Student: A tryptophan stands out in a loop of this site on the target, a ketosteroid isomerase-like enzyme. How does the starting nanobody sit against it?

The target is: MLKSRHFLFSIIAITGLTAGTCSGIARAQLPEPGVSSAAPNPLTDSTANPGKMLLFQLEARFAKDVEERGGAGFASWFAADGVALGNGKAPLIGKVAIAKSATWSPKDYQLTWTPTDGAMGPSGDMGYTWGHFEGRSRDANGNPVLTSGRYITTWRKEPDGSWKVVLDAGANDAPAVGDCCKLPGS

The starting binder is: QVQLQESGGGLVQPGSSLRLSCAASGFTFSHFDMHWVRQAPGKGPEWVSSINHDGDETNYATSVKGRFSISRDNPSKTLYLQMNSLRPEDSAVYYCAAVLGIAPHDAEPVVRYRGQGTQVTVSS

The predicted pose of the binder on its target:
Amino acid sequence: MLKSRHFLFSIIAITGLTAGTCSGIARAQLPEPGVSSAAPNPLTDSTANPGKMLLFQLEARFAKDVEERGGAGFASWFAADGVALGNGKAPLIGKVAIAKSATWSPKDYQLTWTPTDGAMGPSGDMGYTWGHFEGRSRDANGNPVLTSGRYITTWRKEPDGSWKVVLDAGANDAPAVGDCCKLPGS
Amino acid sequence: QVQLQESGGGLVQPGSSLRLSCAASGFTFSHFDMHWVRQAPGKGPEWVSSINHDGDETNYATSVKGRFSISRDNPSKTLYLQMNSLRPEDSAVYYCAAVLGIAPHDAEPVVRYRGQGTQVTVSS
Repeated sequence: MLKSRHFLFSIIAITGLTAGTCSGIARAQLPEPGVSSAAPNPLTDSTANPGKMLLFQLEARFAKDVEERGGAGFASWFAADGVALGNGKAPLIGKVAIAKSATWSPKDYQLTWTPTDGAMGPSGDMGYTWGHFEGRSRDANGNPVLTSGRYITTWRKEPDGSWKVVLDAGANDAPAVGDCCKLPGS
Repeated sequence: QVQLQESGGGLVQPGSSLRLSCAASGFTFSHFDMHWVRQAPGKGPEWVSSINHDGDETNYATSVKGRFSISRDNPSKTLYLQMNSLRPEDSAVYYCAAVLGIAPHDAEPVVRYRGQGTQVTVSS
């Protein structure tokens, strides 16, 4: 009956990831030796980048907390001035607004993700991670529903030495629109 | 199992009032935003109103603003729609819907439930 989102939202534009055939092939195309752009270079391996390794460790702790506590875990990692962006929705500005919106329980929705890459900025106090997320839930009949896509998380080291999320956003692989109801203006 | 059960519909005259209820079970009601959607015969669904999970933000379609009032009671897991000054064009099946929208990595509401509906008919 209803088939899709009630929201007049659209899928956010997928940022840059179509260059995501492992290289797909940017300016550094050919004639590089070993033109297999998929193969990791040992000089760029994540174990050789301590800033990236730190961000991946933070990402893993963040993901674990969300797996255990759902929305409360998600909101707890944000800086006071943090921002969360969702497709077709007004931005959530500030940790208080994020906590008010991020209400899911792991019983209702399981959000998980895996970092693909990231980078620490030259100052050592900000960086980003990006990767793939999966959201799992059930429809009204109990059948599993999967949504998935890509995400970016931006990290900042606070004056007390702790690391917090200052920006989070995502892009779904495909619309997770059900046929149940269409809700305009979400 | 998720259930949303609407009640309170009926046949009434123009200008009358009705109060719809939606009883929820099988999910954490207080974590979901709630919506009323209506569908008249031969037409597509029309969004009517919404209320956020803790009840402090409400929205209305322009066609019902000032006449309809949405509310919820989280302890009793019940959603309400007070419909005043009813018109023949308000005749429809009214559905409640629960939406768990998440801002993080996900761009769309990931969990949506809808009830079976209650008929409202306004005619003289």

Tutor: All structures and binding outcomes here are computed predictions, not measurements. That tryptophan is target W104, and the binder's CDR3 loop rests on it through L100 and I102, then reaches the target's strands through H105 and D106. CDR1 and CDR2 meet target K100, T103 and D108. Numbering runs sequentially along each chain, without an antibody scheme.

Student: Is this binder improved by G101→R in CDR3?

Tutor: It appears so in the prediction, and this becomes the running best. The glycine only grazes target S101, and the arginine grazes S101 and T103, while binder F32 gains contact with target D108. Such light contacts do not really explain the gain.

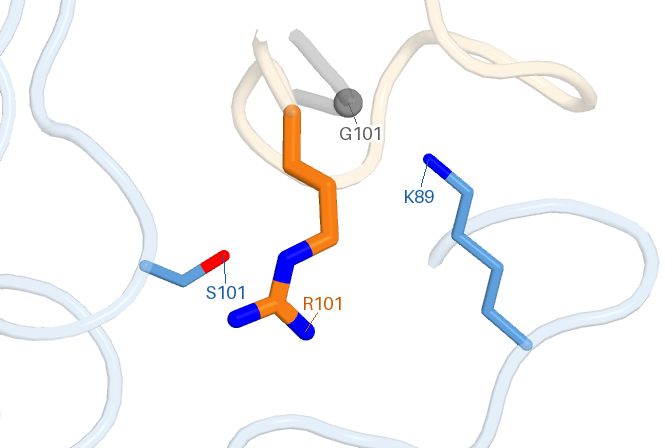
G101→R near target K89 and S101, with the old side chain gray, the new one orange and target residues blue. These views use one predicted model apiece and draw its polar contacts as dashes; the discussion ignores those that don't recur across predictions.

Student: Is the R101→F candidate expected to bind less well than the running best?

Tutor: Yes, weaker binding is predicted. The candidate cannot be placed reliably, so its contacts are unknown. An aromatic ring may suit the polar surroundings of target S101 and T103 less well than arginine, which stays.

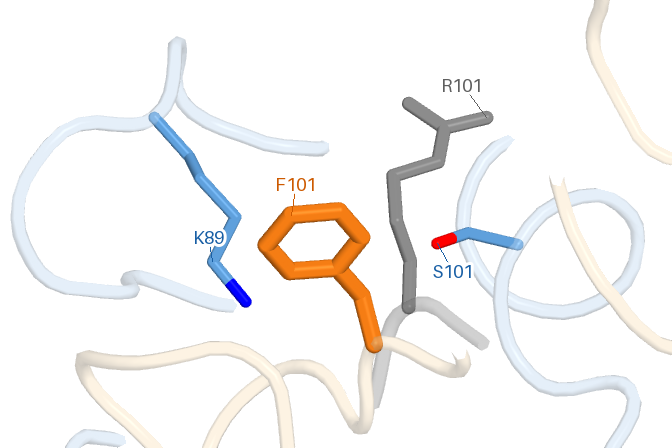
R101→F near target K89 and S101.

Student: Is combining H35→V in CDR1, H53→D in CDR2 and P104→V in CDR3 favourable or unfavourable?

Tutor: Neither; it is predicted to be neutral and is not kept. Binder position 35 has no stable contact either way. The aspartate at 53 gives up histidine's hydrogen bond to the target K100 backbone, and position 104 trades target A84, L85 and L92 for F74 and W104. The binder shifts, and gains and losses may cancel.

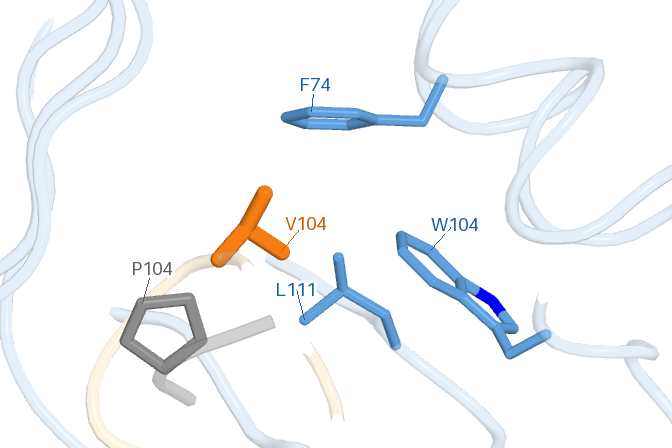
P104→V with target F74, W104 and L111, the old binder laid onto the new pose.

Student: Assume H53→D is introduced alone. Is binding predicted to drop?

Tutor: Yes, it is predicted to drop sharply, so H53 stays. The histidine bonds to the target K100 backbone and lies against T103, whereas aspartate yields no dependable pose. Since the previous candidate tolerates this same substitution, its companions there may compensate.

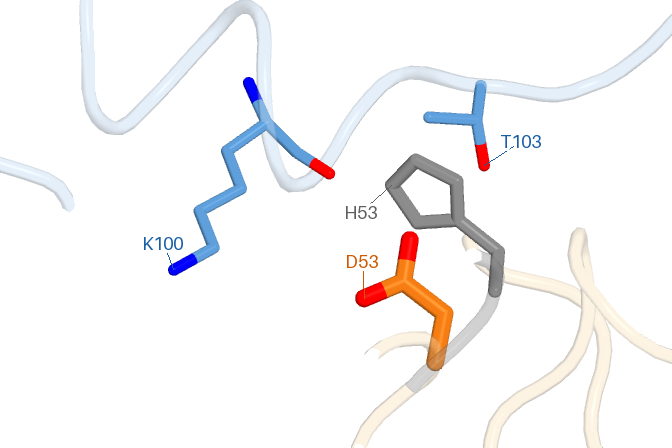
H53→D near target K100 and T103.

Student: With N52→E in CDR2, plus I102→L and P104→T, is the binder predicted to hold more tightly or more loosely?

Tutor: Neither; it is expected to bind about as well, and the running best stands. Glutamate turns a glancing contact with target K100 into a salt bridge. Leucine keeps target Y109 and adds W104, while threonine leaves target A84, L85 and L92 for W104. Binder A103 loses its packing on target F74 and W104, which may offset the gains.

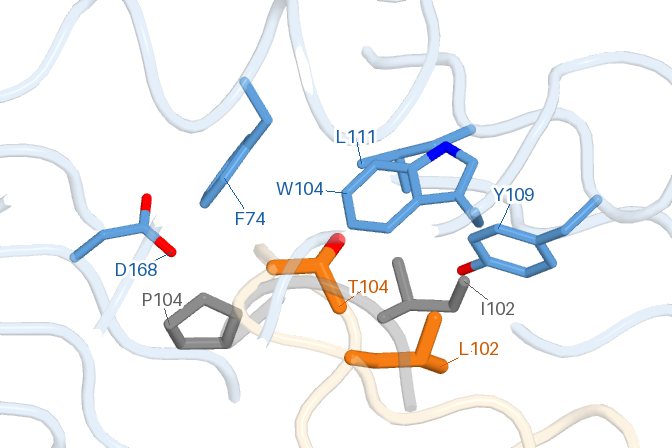
P104→T and I102→L with target F74, W104 and Y109, the old binder laid onto the new pose.

Student: Does predicted binding get worse or better with F27→Y in CDR1?

Tutor: Worse, the prediction says, so F27 stays. The phenylalanine only skims target D108, and the tyrosine candidate has no trustworthy pose. The contacts do not explain why one added hydroxyl matters.

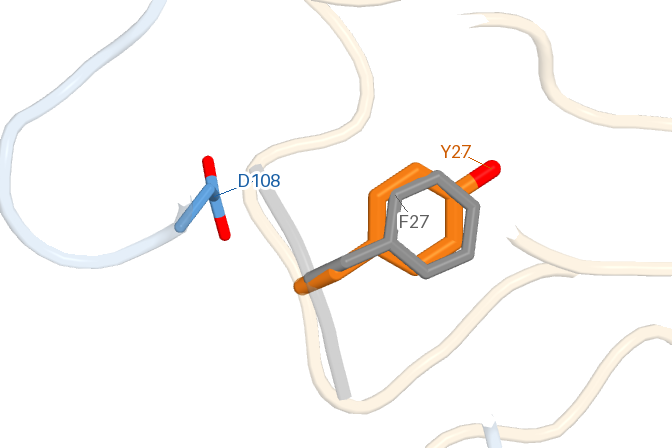
F27→Y near target D108, the variant laid onto the earlier design's pose.

Student: Is the binder improved by T28→R in CDR1 with D106→R and R112→P in CDR3?

Tutor: It appears not; predicted binding worsens, and none is kept. In the running best, T28 hydrogen-bonds to target D108, D106 to target K89 and N172, and R112 forms a salt bridge with target D179. Each substitution alters charge at a polar contact, but with three at once and no reliable pose, blame cannot be assigned.

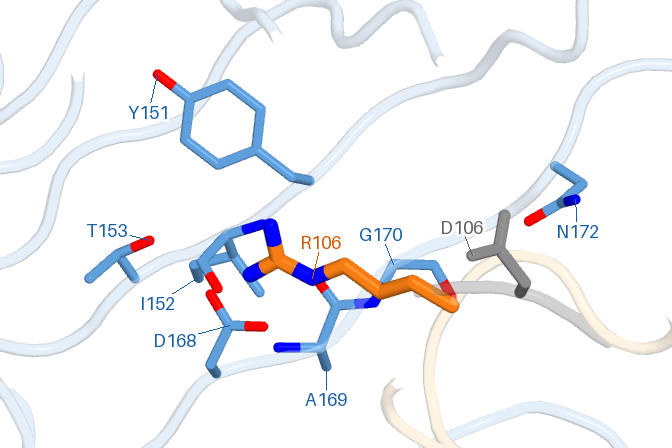
D106→R near target Y151, D168 and N172, the variant laid onto the earlier design's pose.

Student: Is the candidate with V111→I in CDR3 expected to bind less well than the running best?

Tutor: No; far better binding is predicted, and I111 joins R101 in the running best. Valine lies against target S137, whereas isoleucine makes a backbone-to-backbone hydrogen bond with target A140. The binder resettles, so that its R101 bonds to target S101 and its A103 backbone to target Y109, while some framework and CDR1 contacts go. The benefit probably comes from this reseating more than from the extra carbon's own packing.

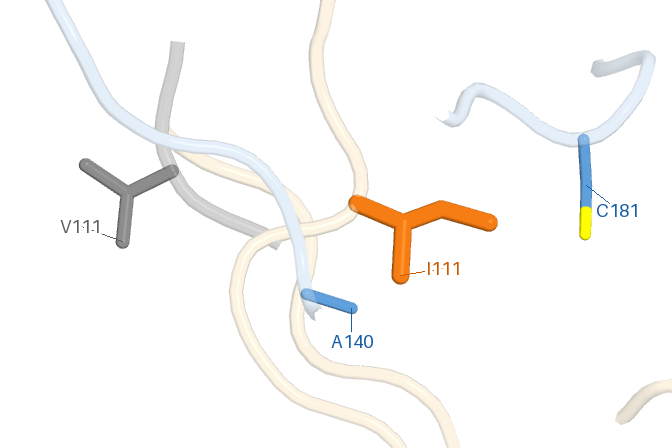
V111→I with target A140 and C181, the old binder laid onto the new pose.

Student: Are R101→G, I102→F and I111→P together favourable or unfavourable?

Tutor: Strongly unfavourable in the prediction, so they are dropped. In a shifted pose, phenylalanine leaves target Y109 for a broad patch including F74, L85 and L92. But glycine loses the bonds to target S101, and proline, which has no backbone NH, loses the bond to target A140. The new packing apparently cannot make up for what goes.

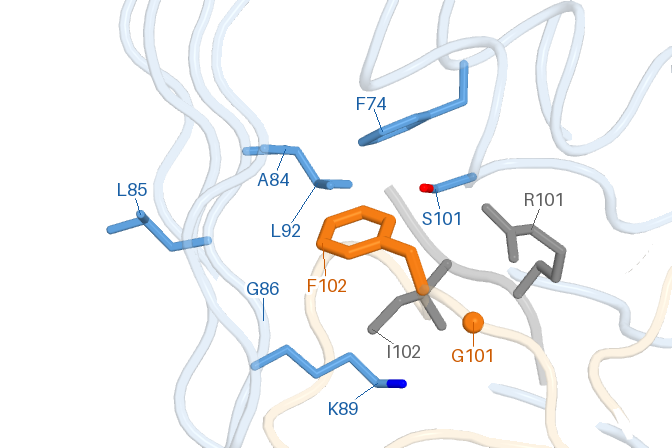
I102→F and R101→G with target F74, L85, K89, L92 and S101, the old binder laid onto the new pose.

Student: Assume A107→P, I111→V and R112→E are introduced in CDR3. Is binding predicted to drop?

Tutor: Yes, a large drop is predicted, and the running best stands. Proline packs widely, including on target F133 and G170, but loses alanine's backbone bond to target N172. Valine gives up the bond to target A140, and glutamate loses arginine's hold on target R138 and D139 as the pose moves. Undoing the helpful isoleucine plausibly contributes, though its share is not isolated.

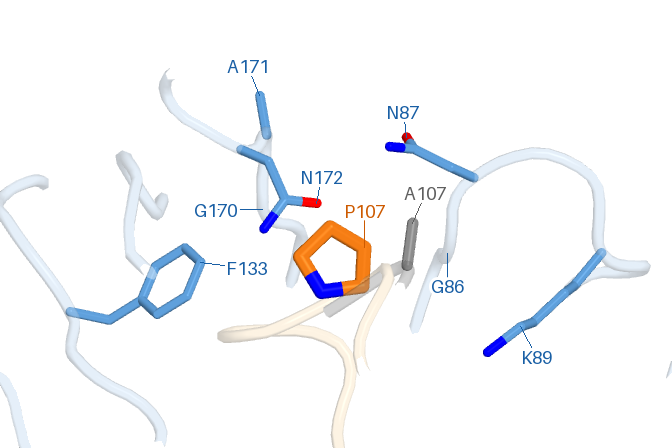
A107→P with target G86, N87, K89, F133, G170 and N172.

Student: With P104→F, H105→Y and A107→S, all in CDR3, is predicted binding tighter or looser?

Tutor: Tighter, as modelled, and all three are carried forward. Phenylalanine keeps proline's contacts with target A84, K89 and L92, leaves F74, and adds L85 and G86. Tyrosine loses histidine's hydrogen bond to target D168 but packs against it, adding L111 and Y151. Serine keeps the backbone bond to target N172 and adds one from its hydroxyl. Fuller packing and the extra bond may both help.

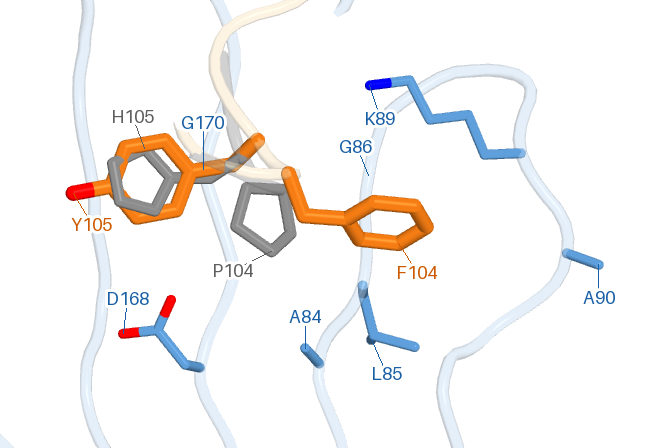
H105→Y and P104→F with target A84, L85, G86, K89, D168 and G170.

Student: Does computed binding get worse or better with F104→P alone?

Tutor: Worse, by the prediction, so F104 stays. Proline touches target F74, A84 and L85 but loses G86, K89 and L92, and the pose shifts. This isolates a contribution from the phenylalanine, probably because its ring spans more of that largely nonpolar patch.

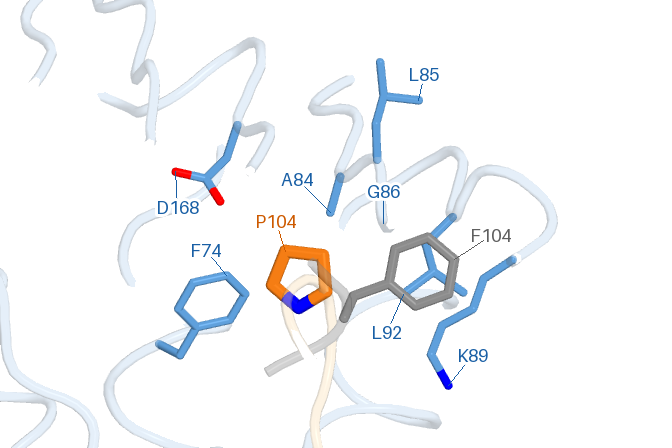
F104→P with target F74, A84, L85, G86, K89 and L92.

Student: Is the binder improved by D106→F?

Tutor: It appears not; computed binding worsens, and D106 stays. Aspartate hydrogen-bonds to target Y109, T147 and N172 while resting on F133. Phenylalanine still meets target F133 and bonds to N172 through its backbone, but its ring cannot replace the carboxylate's bonds. This spot seems to favor a hydrogen-bond acceptor despite its aromatic neighbours.

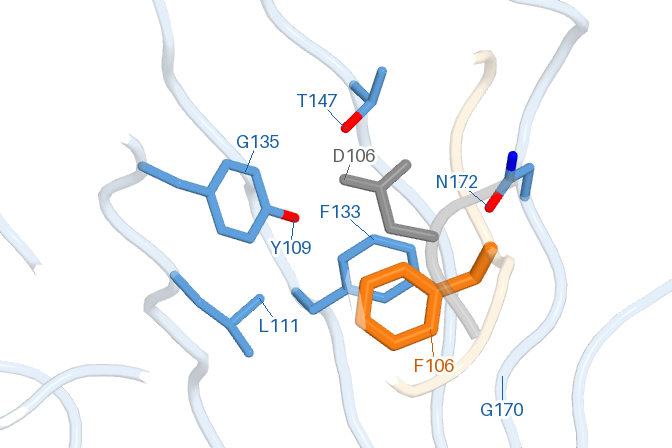
D106→F with target Y109, F133, T147 and N172.

Student: Is a candidate combining H53→Q, R101→N and D106→S expected to bind less well?

Tutor: Yes, weaker binding is predicted, and none is kept. Glutamine bonds to target T103 instead of the K100 backbone. Asparagine bonds to target S101, where arginine engages both S101 and T103. Serine loses the aspartate's network and merely brushes target K89, T147 and N172. All remain polar, so reach or charge may matter, though the effects cannot be separated.

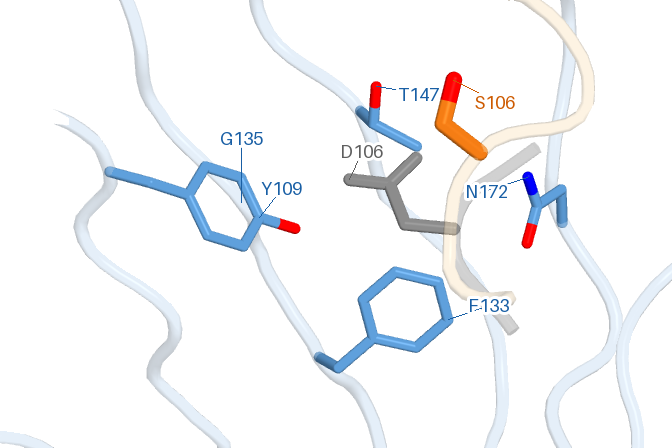
D106→S with target Y109, F133, T147 and N172.

Student: Is Y105→R favourable or unfavourable?

Tutor: It is predicted to be unfavourable, so Y105 stays. Arginine gains a salt bridge with target D168 and a hydrogen bond to T153, yet loses tyrosine's packing on L111 and A169. The pose also shifts, taking binder R101 from its hydrogen bonds to sit near the like-charged target K89. Those costs appear to outweigh the salt bridge.

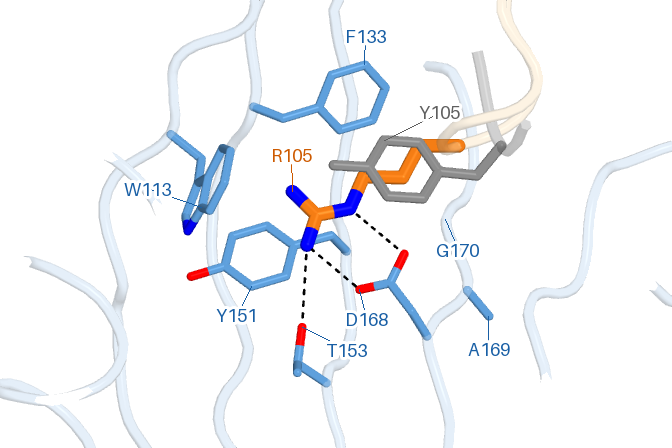
Y105→R with target F133, Y151, T153 and D168.

Student: Assume R101→T is introduced. Is binding predicted to drop?

Tutor: Yes, it is predicted to drop steeply, and R101 stays. Arginine bonds to target T103 and the S101 backbone, while threonine only grazes K89 and S101. In the altered pose, binder A103 also loses target Y109 and L111. Arginine's long polar reach may help keep the loop seated.

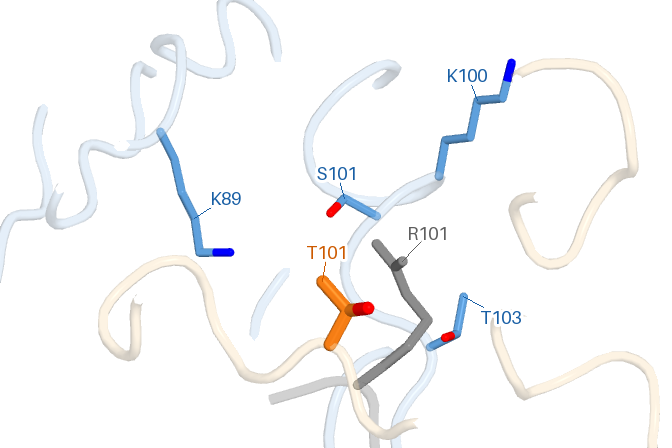
R101→T with target K89, K100, S101 and T103.

Student: With I102→G, D106→S and V110→I in CDR3, is predicted binding tighter or looser?

Tutor: Looser, as modelled, so the running best stands. Glycine gives up isoleucine's packing on target Y109, and serine again loses the aspartate's hydrogen bonds. Isoleucine at 110 keeps target V145 but not D139. This fits the other substitutions at binder 106, although any of the three could contribute.

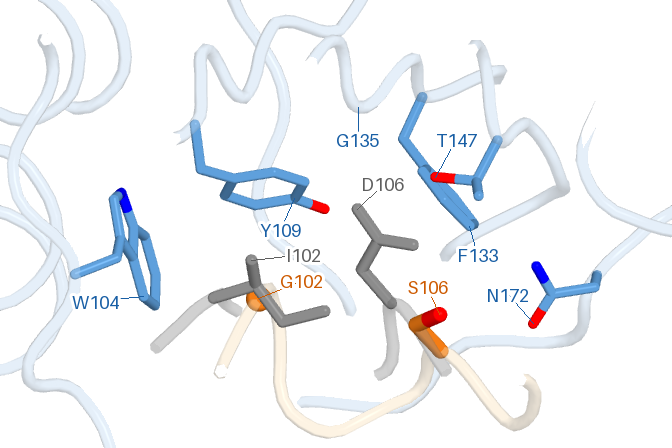
D106→S and I102→G with target W104, Y109, T147 and N172.

Student: Does modelled binding get worse or better with F104→I?

Tutor: Far worse is the prediction, and F104 stays. Isoleucine leaves target A84, L85, G86 and L92 for F74 and W104, losing the backbone bond to K89. Binder A103 also loses its packing on target W104. Being hydrophobic is apparently not enough, and a branched side chain may seat the loop differently from a flat ring.

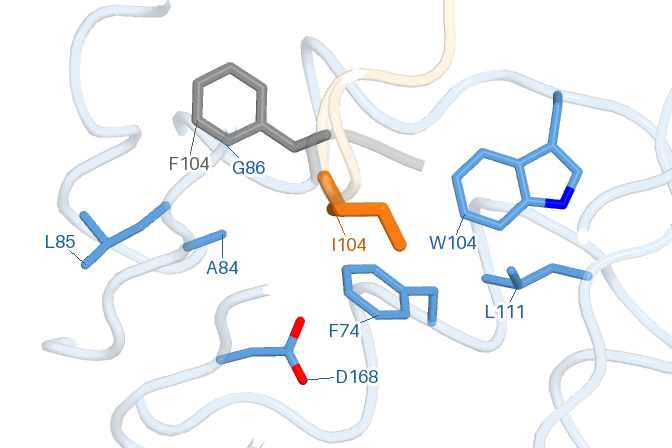
F104→I with target F74, A84, L85, G86 and W104.

Student: Which design is best overall, and what does this target want?

Tutor: The best carries G101→R, P104→F, H105→Y, A107→S and V111→I. It is predicted to bind far better than the start, with moderate confidence in its interface.

Its sequence is: QVQLQESGGGLVQPGSSLRLSCAASGFTFSHFDMHWVRQAPGKGPEWVSSINHDGDETNYATSVKGRFSISRDNPSKTLYLQMNSLRPEDSAVYYCAAVLRIAFYDSEPVIRYRGQGTQVTVSS

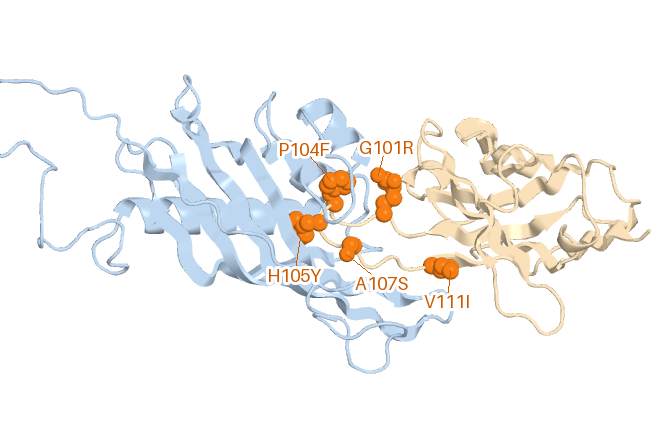
The whole final complex, with the target pale blue, the binder pale orange and side chains that differ from the start as orange spheres.

Tutor: The predictions favor an interface carried by CDR3. They favor aromatic rings at binder 104 and 105, with phenylalanine across target A84, L85 and L92, and tyrosine against target L111, F133 and Y151. Beside these they favor particular polar groups: arginine at 101 for target S101 and T103, and aspartate at 106 for target Y109, T147 and N172. Serine at 107 fits target N172, though its own benefit is not isolated. Isoleucine is favored at binder 111, whose backbone pairs with target A140, and histidine at 53 in CDR2, against the target K100 backbone.

They disfavor threonine or phenylalanine at binder 101, proline or isoleucine at 104, arginine at 105 and replacing D106, as well as H53→D alone and F27→Y. A new salt bridge or broader packing is no assurance of better predicted binding when the rest of the loop loses its contacts.